Scientist: The target is a Klebsiella protein of the alpha-L-rhamnosidase family, possibly a single domain of it: MLSINYQTENIIVDHLPIMVCWSTNYPQKSFSIKVYKGAELVSLIAREGNNTIVTLDAISLQSFTSYTIEVLTHGDNGENNVFKNSFYDQ

The starting nanobody, numbered sequentially like the target, is: EVKLVESGGGLVQPGGSLRLSCAASGSTSSLAEMGWYRQTPGKQRDLVADIDRFGGTSYGDSVKGRFTISRDNTKNTVYLQMNSLKPEDTAVYYCYGATESLIKYWGQGTQVTVSS

Computed backbone of the complex, before any changes:
């Protein structure tokens, strides 16, 4: 399980799927999940909805590689949050 | 196929402002996001800003608070408003677009030079 709105811990991933969880302090209209290897975008989900849990199961990860994950949330009144974390695929 | 055409680059003094535009044509409904990367000689492209199809935005740390990305869906155009420009913002700026299947499209680039 991967939680995005948290801490400096190293997150190690052994297998898919990865569960991504977040929270917002406003009514969420939409979200995006982006996974980067360096500056390269390697996964992209963009959806309307108030979901705060999503499973990543259609992503190709390289072993022994670090990735950055971003969760973007957007609200009706221009609210916009970005949550960033890193994970390492073992 | 999607084609991206940038405009708006140029020379500006430090502290100045510039607005970049990127018009998309072709099968634009397939794009899940559009945005801007920039590149200085000898370095990899860095993410500047992006906007997804629902209006969610993300910014690189060095431009957050100074740059604003926006989109006009009726024209399939994204804009990058660059304020408080610094010499380190000097780069070639590339418009990009991506589908959820990660097909990526790039513009030809427009030079931005911040110099006194």

Colleague: All the structures and outcomes here are predictions from modelling, and none has been checked by experiment.

Scientist: What happens with D52G, in the nanobody's CDR2?

Colleague: The modelled interface deteriorates sharply. In the starting design, D52 hydrogen-bonds to the target's S32. Glycine has no side chain to make that bond, and it also makes the loop more flexible. Either could matter, but the mutant has no reliable docked pose to examine. The starting sequence remains our working design.

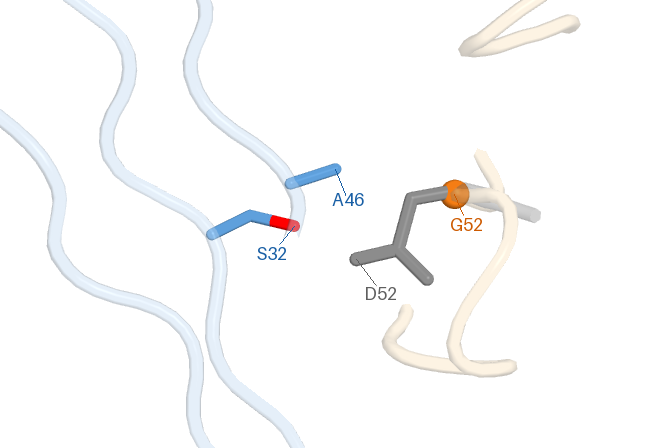
D52G is overlaid on the earlier design's pose near target S32 and A46, with the old side chain in gray, the new residue in orange and the target in blue. Throughout, dashed lines are the polar contacts of just the one model drawn; the description keeps to bonds found in a majority of the models.

Scientist: What about L102W, in CDR3?

Colleague: That brings a large deterioration in the modelled interface. The binder's L102 rests against L41, V42 and S43 on a target strand. Tryptophan is also hydrophobic, but its rigid double ring needs much more room. With no dependable pose for the mutant, poor fit is only a plausible explanation. Leucine stays.

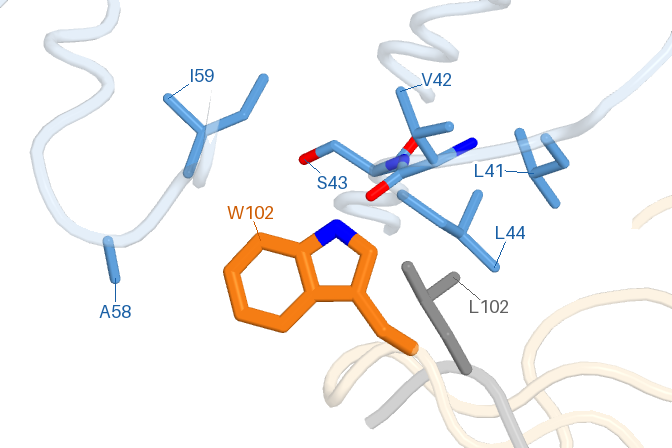
L102W is shown with target L41, V42, S43, L44, A58 and I59.

Scientist: And F54R, in CDR2?

Colleague: The modelled interface deteriorates badly. The binder's F54 lies across target S30, A46, R47 and E48, while its backbone hydrogen-bonds to H74. Arginine puts a flexible, positively charged chain where a nonpolar ring sat beside the target's own arginine. That may be a poor match, though the prediction settles on no clear arrangement. We keep F54.

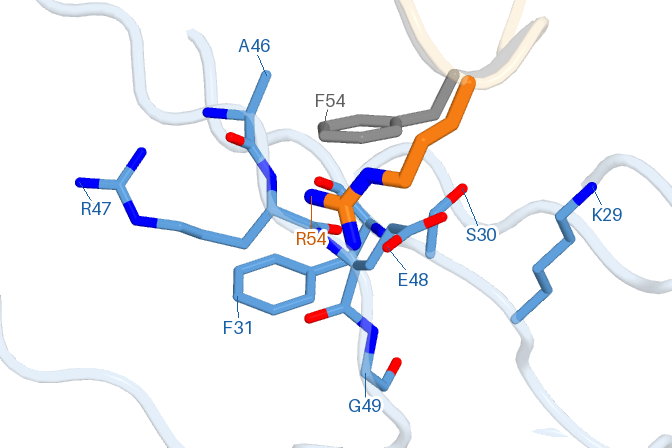
F54R is superimposed on the earlier design's pose, alongside target K29, S30, F31, A46, R47, E48 and G49.

Scientist: How does T57S, in the same loop, fare?

Colleague: The modelled interface improves, and this mutant becomes the working design. The binder's T57 hydrogen-bonded to target N80 through both backbone and side chain. Serine, a methyl group smaller, gives that up and only grazes L72 and V82. Meanwhile, the backbone of binder G56 gains a hydrogen bond to target K34, and binder E33 and K104 lose their packing on L44 and L41, respectively. I infer that the loop settles differently, in a way that outweighs those losses.

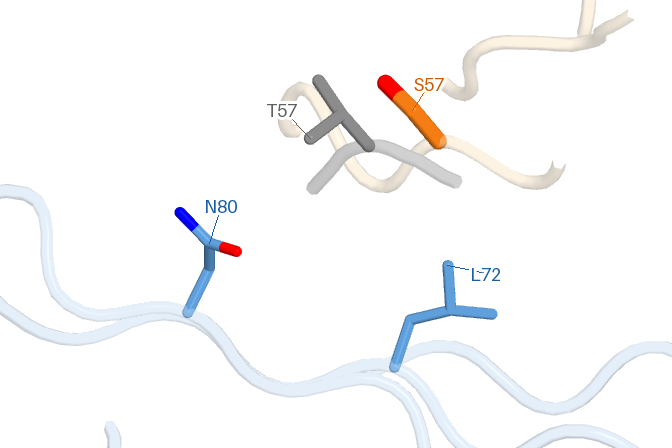
T57S is shown near target L72 and N80.

Scientist: With that serine in place, what does F54H do?

Colleague: It makes the modelled interface deteriorate, so it is dropped. Histidine covers the same target residues as phenylalanine, S30, A46, R47 and E48, and retains the backbone hydrogen bond to H74. The contacts therefore don't explain the decline. Perhaps the more polar ring pays a price for leaving water without finding a new partner.

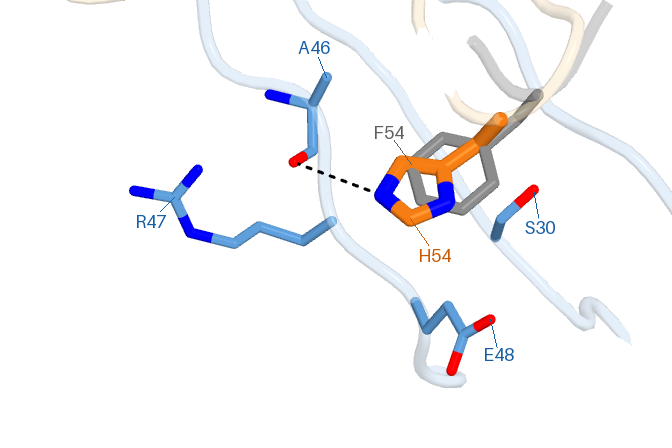
F54H appears against target S30, A46, R47 and E48.

Scientist: What comes of R53I, next door in CDR2?

Colleague: Here the modelled interface improves, and I53 joins S57 in the working design. Neither arginine nor isoleucine makes a persistent contact with the target, so there is no direct explanation. Removing a positive charge or adding a beta-branched side chain could influence how the loop presents its neighbors, but that is conjecture.

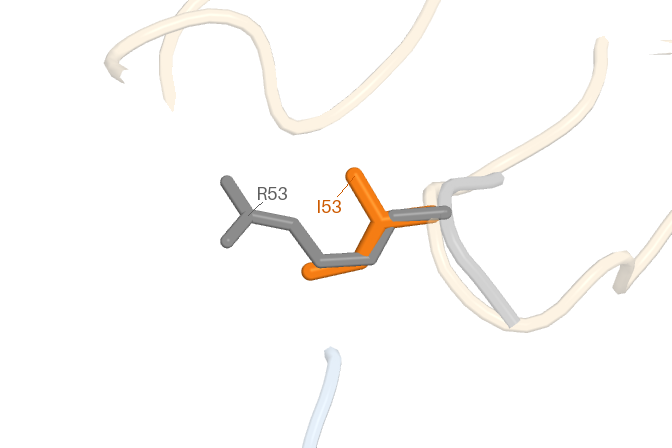
R53I is shown with no target residue close enough to draw.

Scientist: And I51R, also in CDR2?

Colleague: The modelled interface is essentially unchanged. Both isoleucine and arginine only brush the target's K34. One might expect repulsion between arginine and lysine, but the side chain seems too little involved for its charge to count. The working design keeps I51.

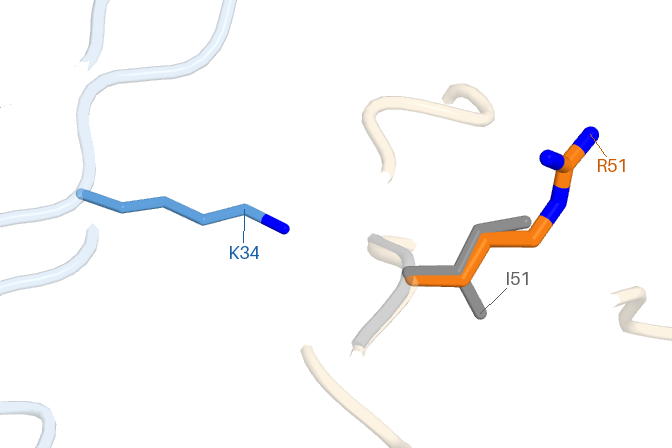
I51R is shown beside target K34.

Scientist: Over in CDR3, what is the effect of E100V?

Colleague: A steep deterioration of the modelled interface. The binder's E100 forms a salt bridge with target R47 and a hydrogen bond to the backbone of A46. Valine can do neither, and just skims L44. The effects also spread: binder D52 loses its packing and salt bridge with K34, binder D50 comes close to the like-charged E70, and binder E33 leaves L41. New contacts from E33 to target Y36 and from D52 to S32 evidently don't compensate. The glutamate probably helps position the whole nanobody, and it stays.

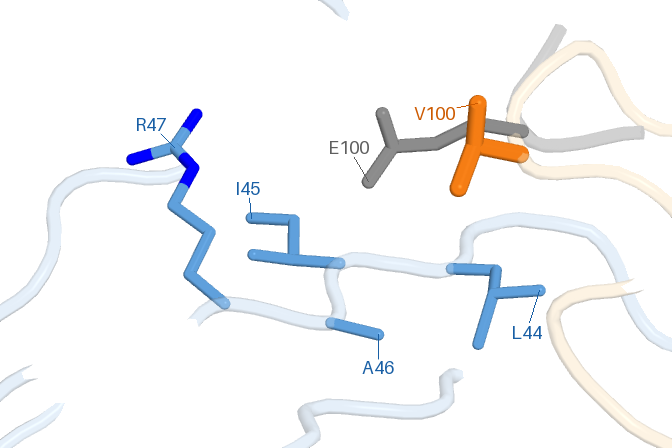
E100V is shown with target L44, I45, A46 and R47.

Scientist: How does F54R behave now that the working design carries S57 and I53?

Colleague: Once again, the modelled interface deteriorates severely. This time there is a pose to read. Arginine lies on S30, A46, R47 and E48 as phenylalanine did, and adds a salt bridge to E48, while binder L102 gains packing on target S43. Those contacts look favorable and don't account for the result. The cost of partly burying a charge near R47 may exceed what the salt bridge returns. The replacement is set aside.

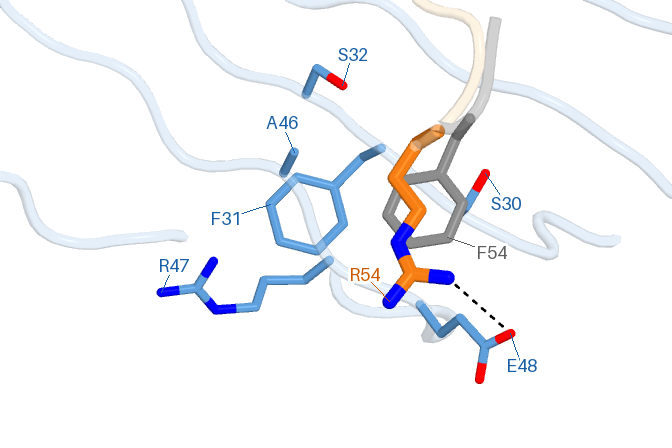
F54R is shown among target S30, F31, S32, A46, R47 and E48.

Scientist: And L102W on this same background?

Colleague: The modelled interface deteriorates heavily here too. Leucine sits on target L41 and V42, and tryptophan extends that coverage to S43 and L44. However, binder E100 loses both its salt bridge to R47 and its hydrogen bond to the A46 backbone. The big ring seems to win extra surface by displacing CDR3 from its polar partners. We stay with leucine.

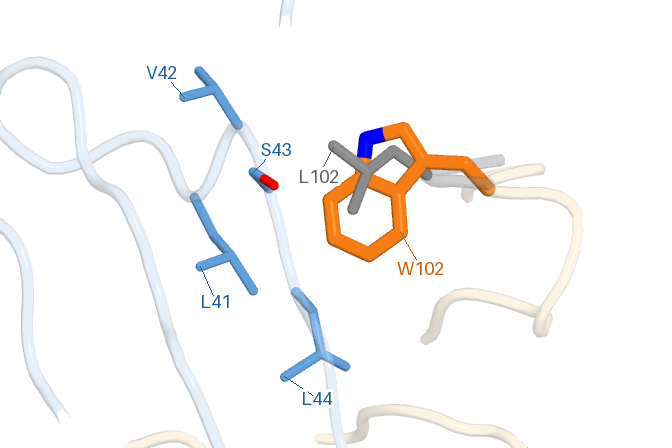
L102W is shown along target L41, V42, S43 and L44.

Scientist: What if CDR2 gets a charge reversal, D52R?

Colleague: The modelled interface deteriorates. In the working design, D52 hydrogen-bonds to target S32 and both packs against K34 and forms a salt bridge with it. Arginine keeps a hydrogen bond to S32 and rests on S32 and L72, but places positive charge near K34. Binder A32 and E33 pick up target L44, and the F54 backbone bonds to S30, while binder E33 loses L41 and Y37 loses A39. Together with the glycine result, this suggests that a short, acidic side chain suits the position, so D52 is retained.

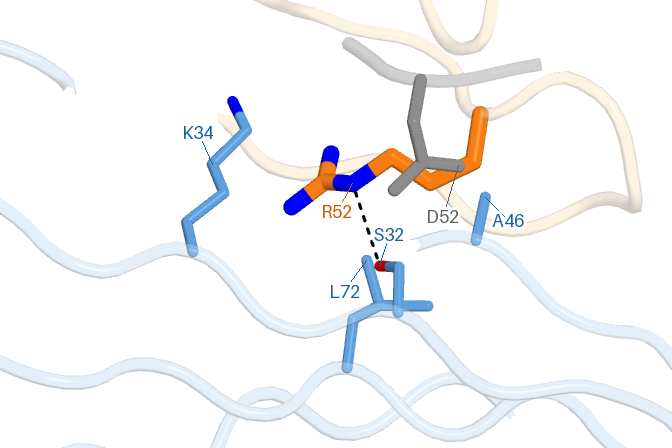
D52R is shown with target S32, K34, A46 and L72.

Scientist: What does a larger aromatic, F54W, give?

Colleague: A deterioration in the modelled interface, so the working design is unchanged. Tryptophan lies on the same S30, A46, R47 and E48 patch of the target as phenylalanine. The contacts offer no clear cause, though the extra bulk reaches no new partner and may be harder to accommodate.

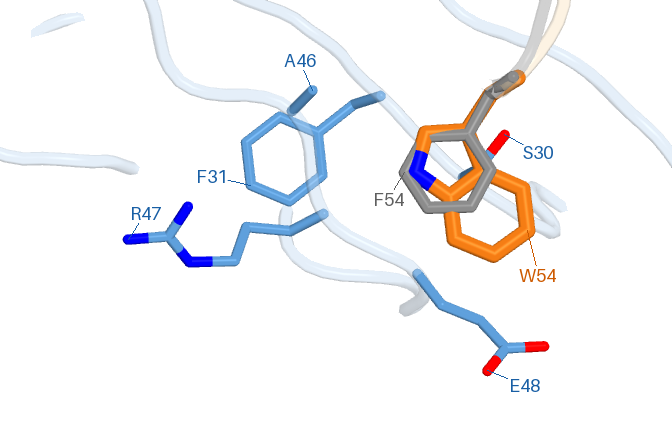
F54W is shown over target S30, F31, A46, R47 and E48.

Scientist: How about S58R, further along CDR2?

Colleague: The modelled interface deteriorates drastically, and we keep serine. The binder's S58 hydrogen-bonds to target E70. Arginine could in principle pair with that glutamate, but it is far longer, and the target's positively charged K34 is nearby. Crowding or repulsion may be responsible, although the mutant yields no trustworthy pose to confirm either.

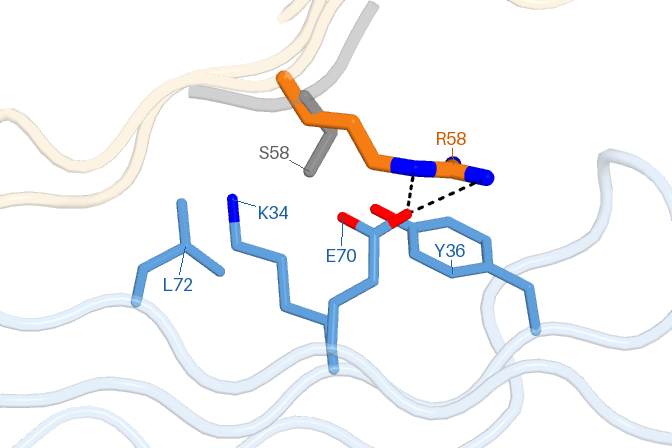
S58R is shown near target K34, Y36, E70 and L72.

Scientist: And a smaller side chain at position 54, with F54V?

Colleague: With valine, the modelled interface improves, and V54 enters the working design. It still packs on target S30, A46 and R47 but no longer reaches E48. Binder D52 gains packing on A46 and L102 on S43, while E100 loses its hydrogen bond to the A46 backbone. Since arginine, histidine and tryptophan all fared worse than phenylalanine, I infer that this site prefers a compact, nonpolar group, which may let neighboring residues sit closer.

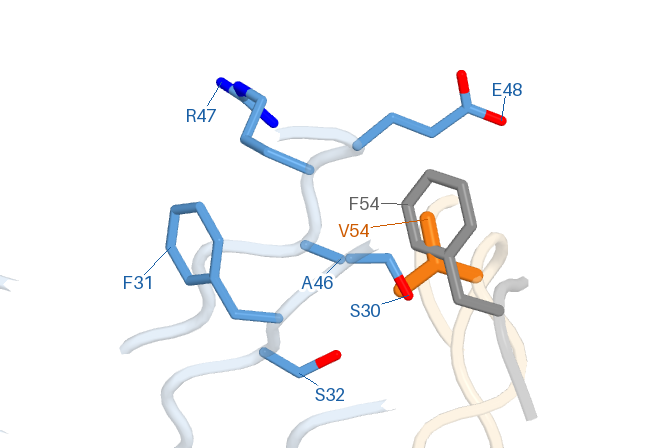
F54V is shown with target S30, F31, S32, A46, R47 and E48.

Scientist: What does S101E do in CDR3?

Colleague: It leaves the modelled interface about where it was. Neither residue holds a lasting contact with the target. The neighboring E100 does lose its salt bridge to target R47, which cautions against treating that bridge alone as the reason valine fared so poorly there. S101 stays.

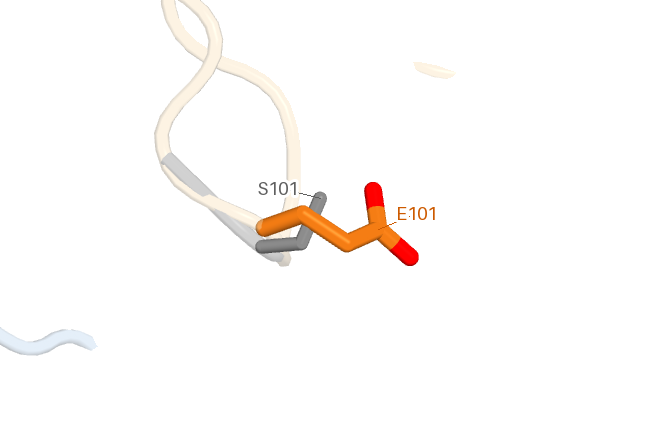
S101E is shown with no target residue near enough to include.

Scientist: And L102N, beside it?

Colleague: The modelled interface deteriorates with that replacement. Leucine packs along target L41, V42 and S43, whereas the shorter, polar asparagine makes only glancing contact with L41 and V42. Binder E33 and D52 gain packing on L44, apparently too little to make up for it. Taken with tryptophan, this points to a need for a medium-sized hydrophobic side chain, and L102 remains.

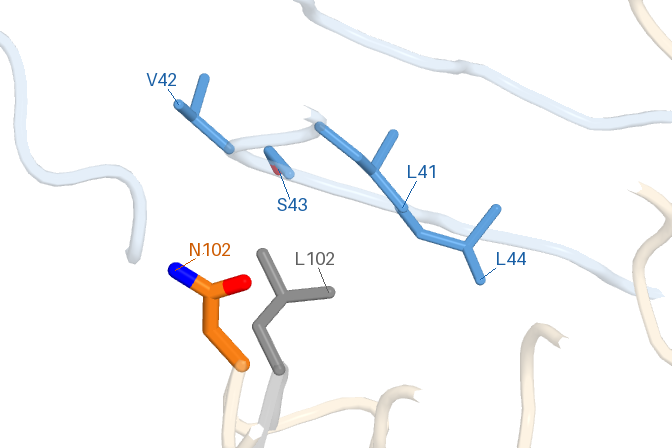
L102N is shown next to target L41, V42, S43 and L44.

Scientist: What happens with G55E, in CDR2?

Colleague: There is no appreciable change in the modelled interface. Glycine and glutamate each touch the target's H74 only lightly. The position seems to have room for a side chain without offering it a useful partner, so the working design keeps glycine.

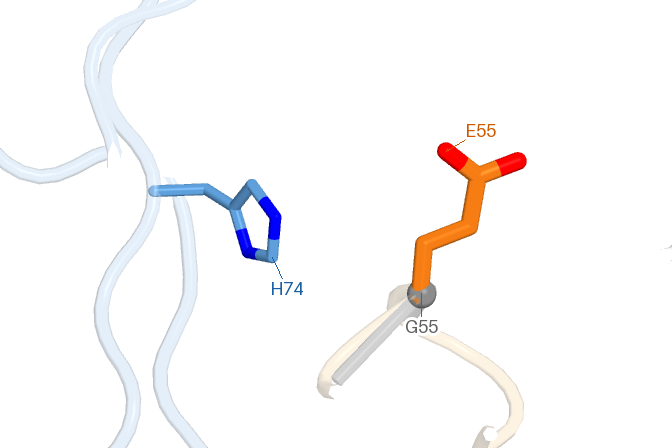
G55E is shown near target H74.

Scientist: And S58A?

Colleague: The modelled interface holds roughly steady. In the working design, S58 hydrogen-bonds to target Y36 and E70. Alanine lacks the hydroxyl and merely brushes K34, Y36 and E70. Given the arginine result, small size appears to matter more here than those hydrogen bonds. With no gain, serine stays.

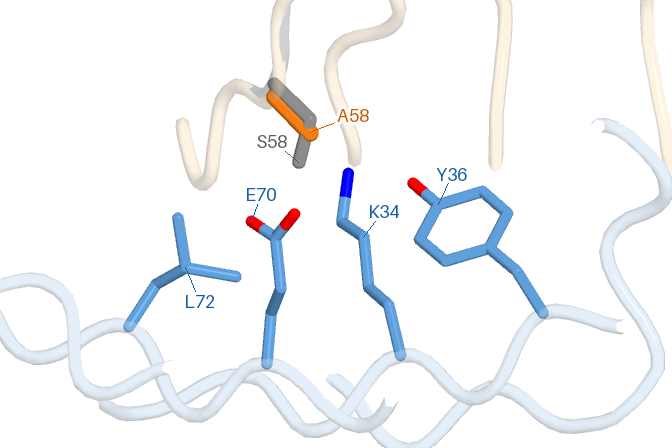
S58A is shown with target K34, Y36, E70 and L72.

Scientist: Which design comes out best overall?

Colleague: The one carrying R53I, F54V and T57S. Its modelled interface is greatly improved over the start, and its pose is predicted with confidence. The sequence is: EVKLVESGGGLVQPGGSLRLSCAASGSTSSLAEMGWYRQTPGKQRDLVADIDIVGGSSYGDSVKGRFTISRDNTKNTVYLQMNSLKPEDTAVYYCYGATESLIKYWGQGTQVTVSS

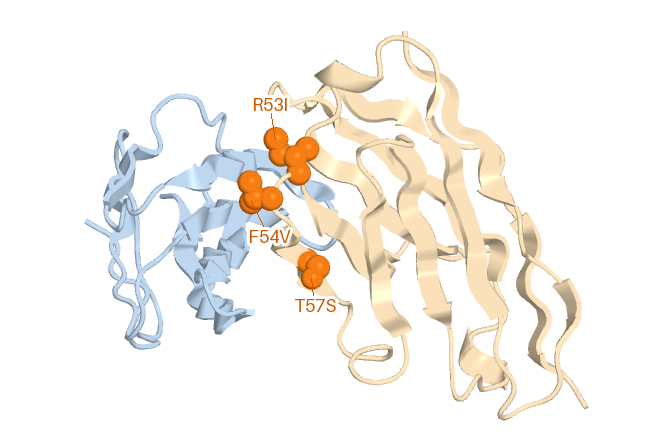
The whole final complex is shown with the target in pale blue, the binder in pale orange and the side chains that differ from the start as orange spheres.

Scientist: So what does this target want from a binder?

Colleague: The predictions favor acidic side chains around the target's K34, which forms salt bridges with binder E33, D50 and D52, although only position 52 was varied. They also favor glutamate at binder position 100, facing R47. For packing, they prefer a compact nonpolar residue such as valine at 54, against target S30, A46 and R47, and leucine at 102, along L41 to S43. Binder Y37, L47 and K104 add support around target Y36 and A39 to L41, but were never replaced.

Within CDR2, the models favor a small residue at 58, serine over threonine at 57, and isoleucine over arginine at 53. Positions 51, 55 and 101 tolerate the replacements tried without benefiting. The predictions argue against arginine at 52, 54 or 58, tryptophan at 54 or 102, histidine at 54, asparagine at 102, and removing the acid at 52 or 100. Throughout, a side chain that fits its site appears to count for more than one that simply touches more of the target.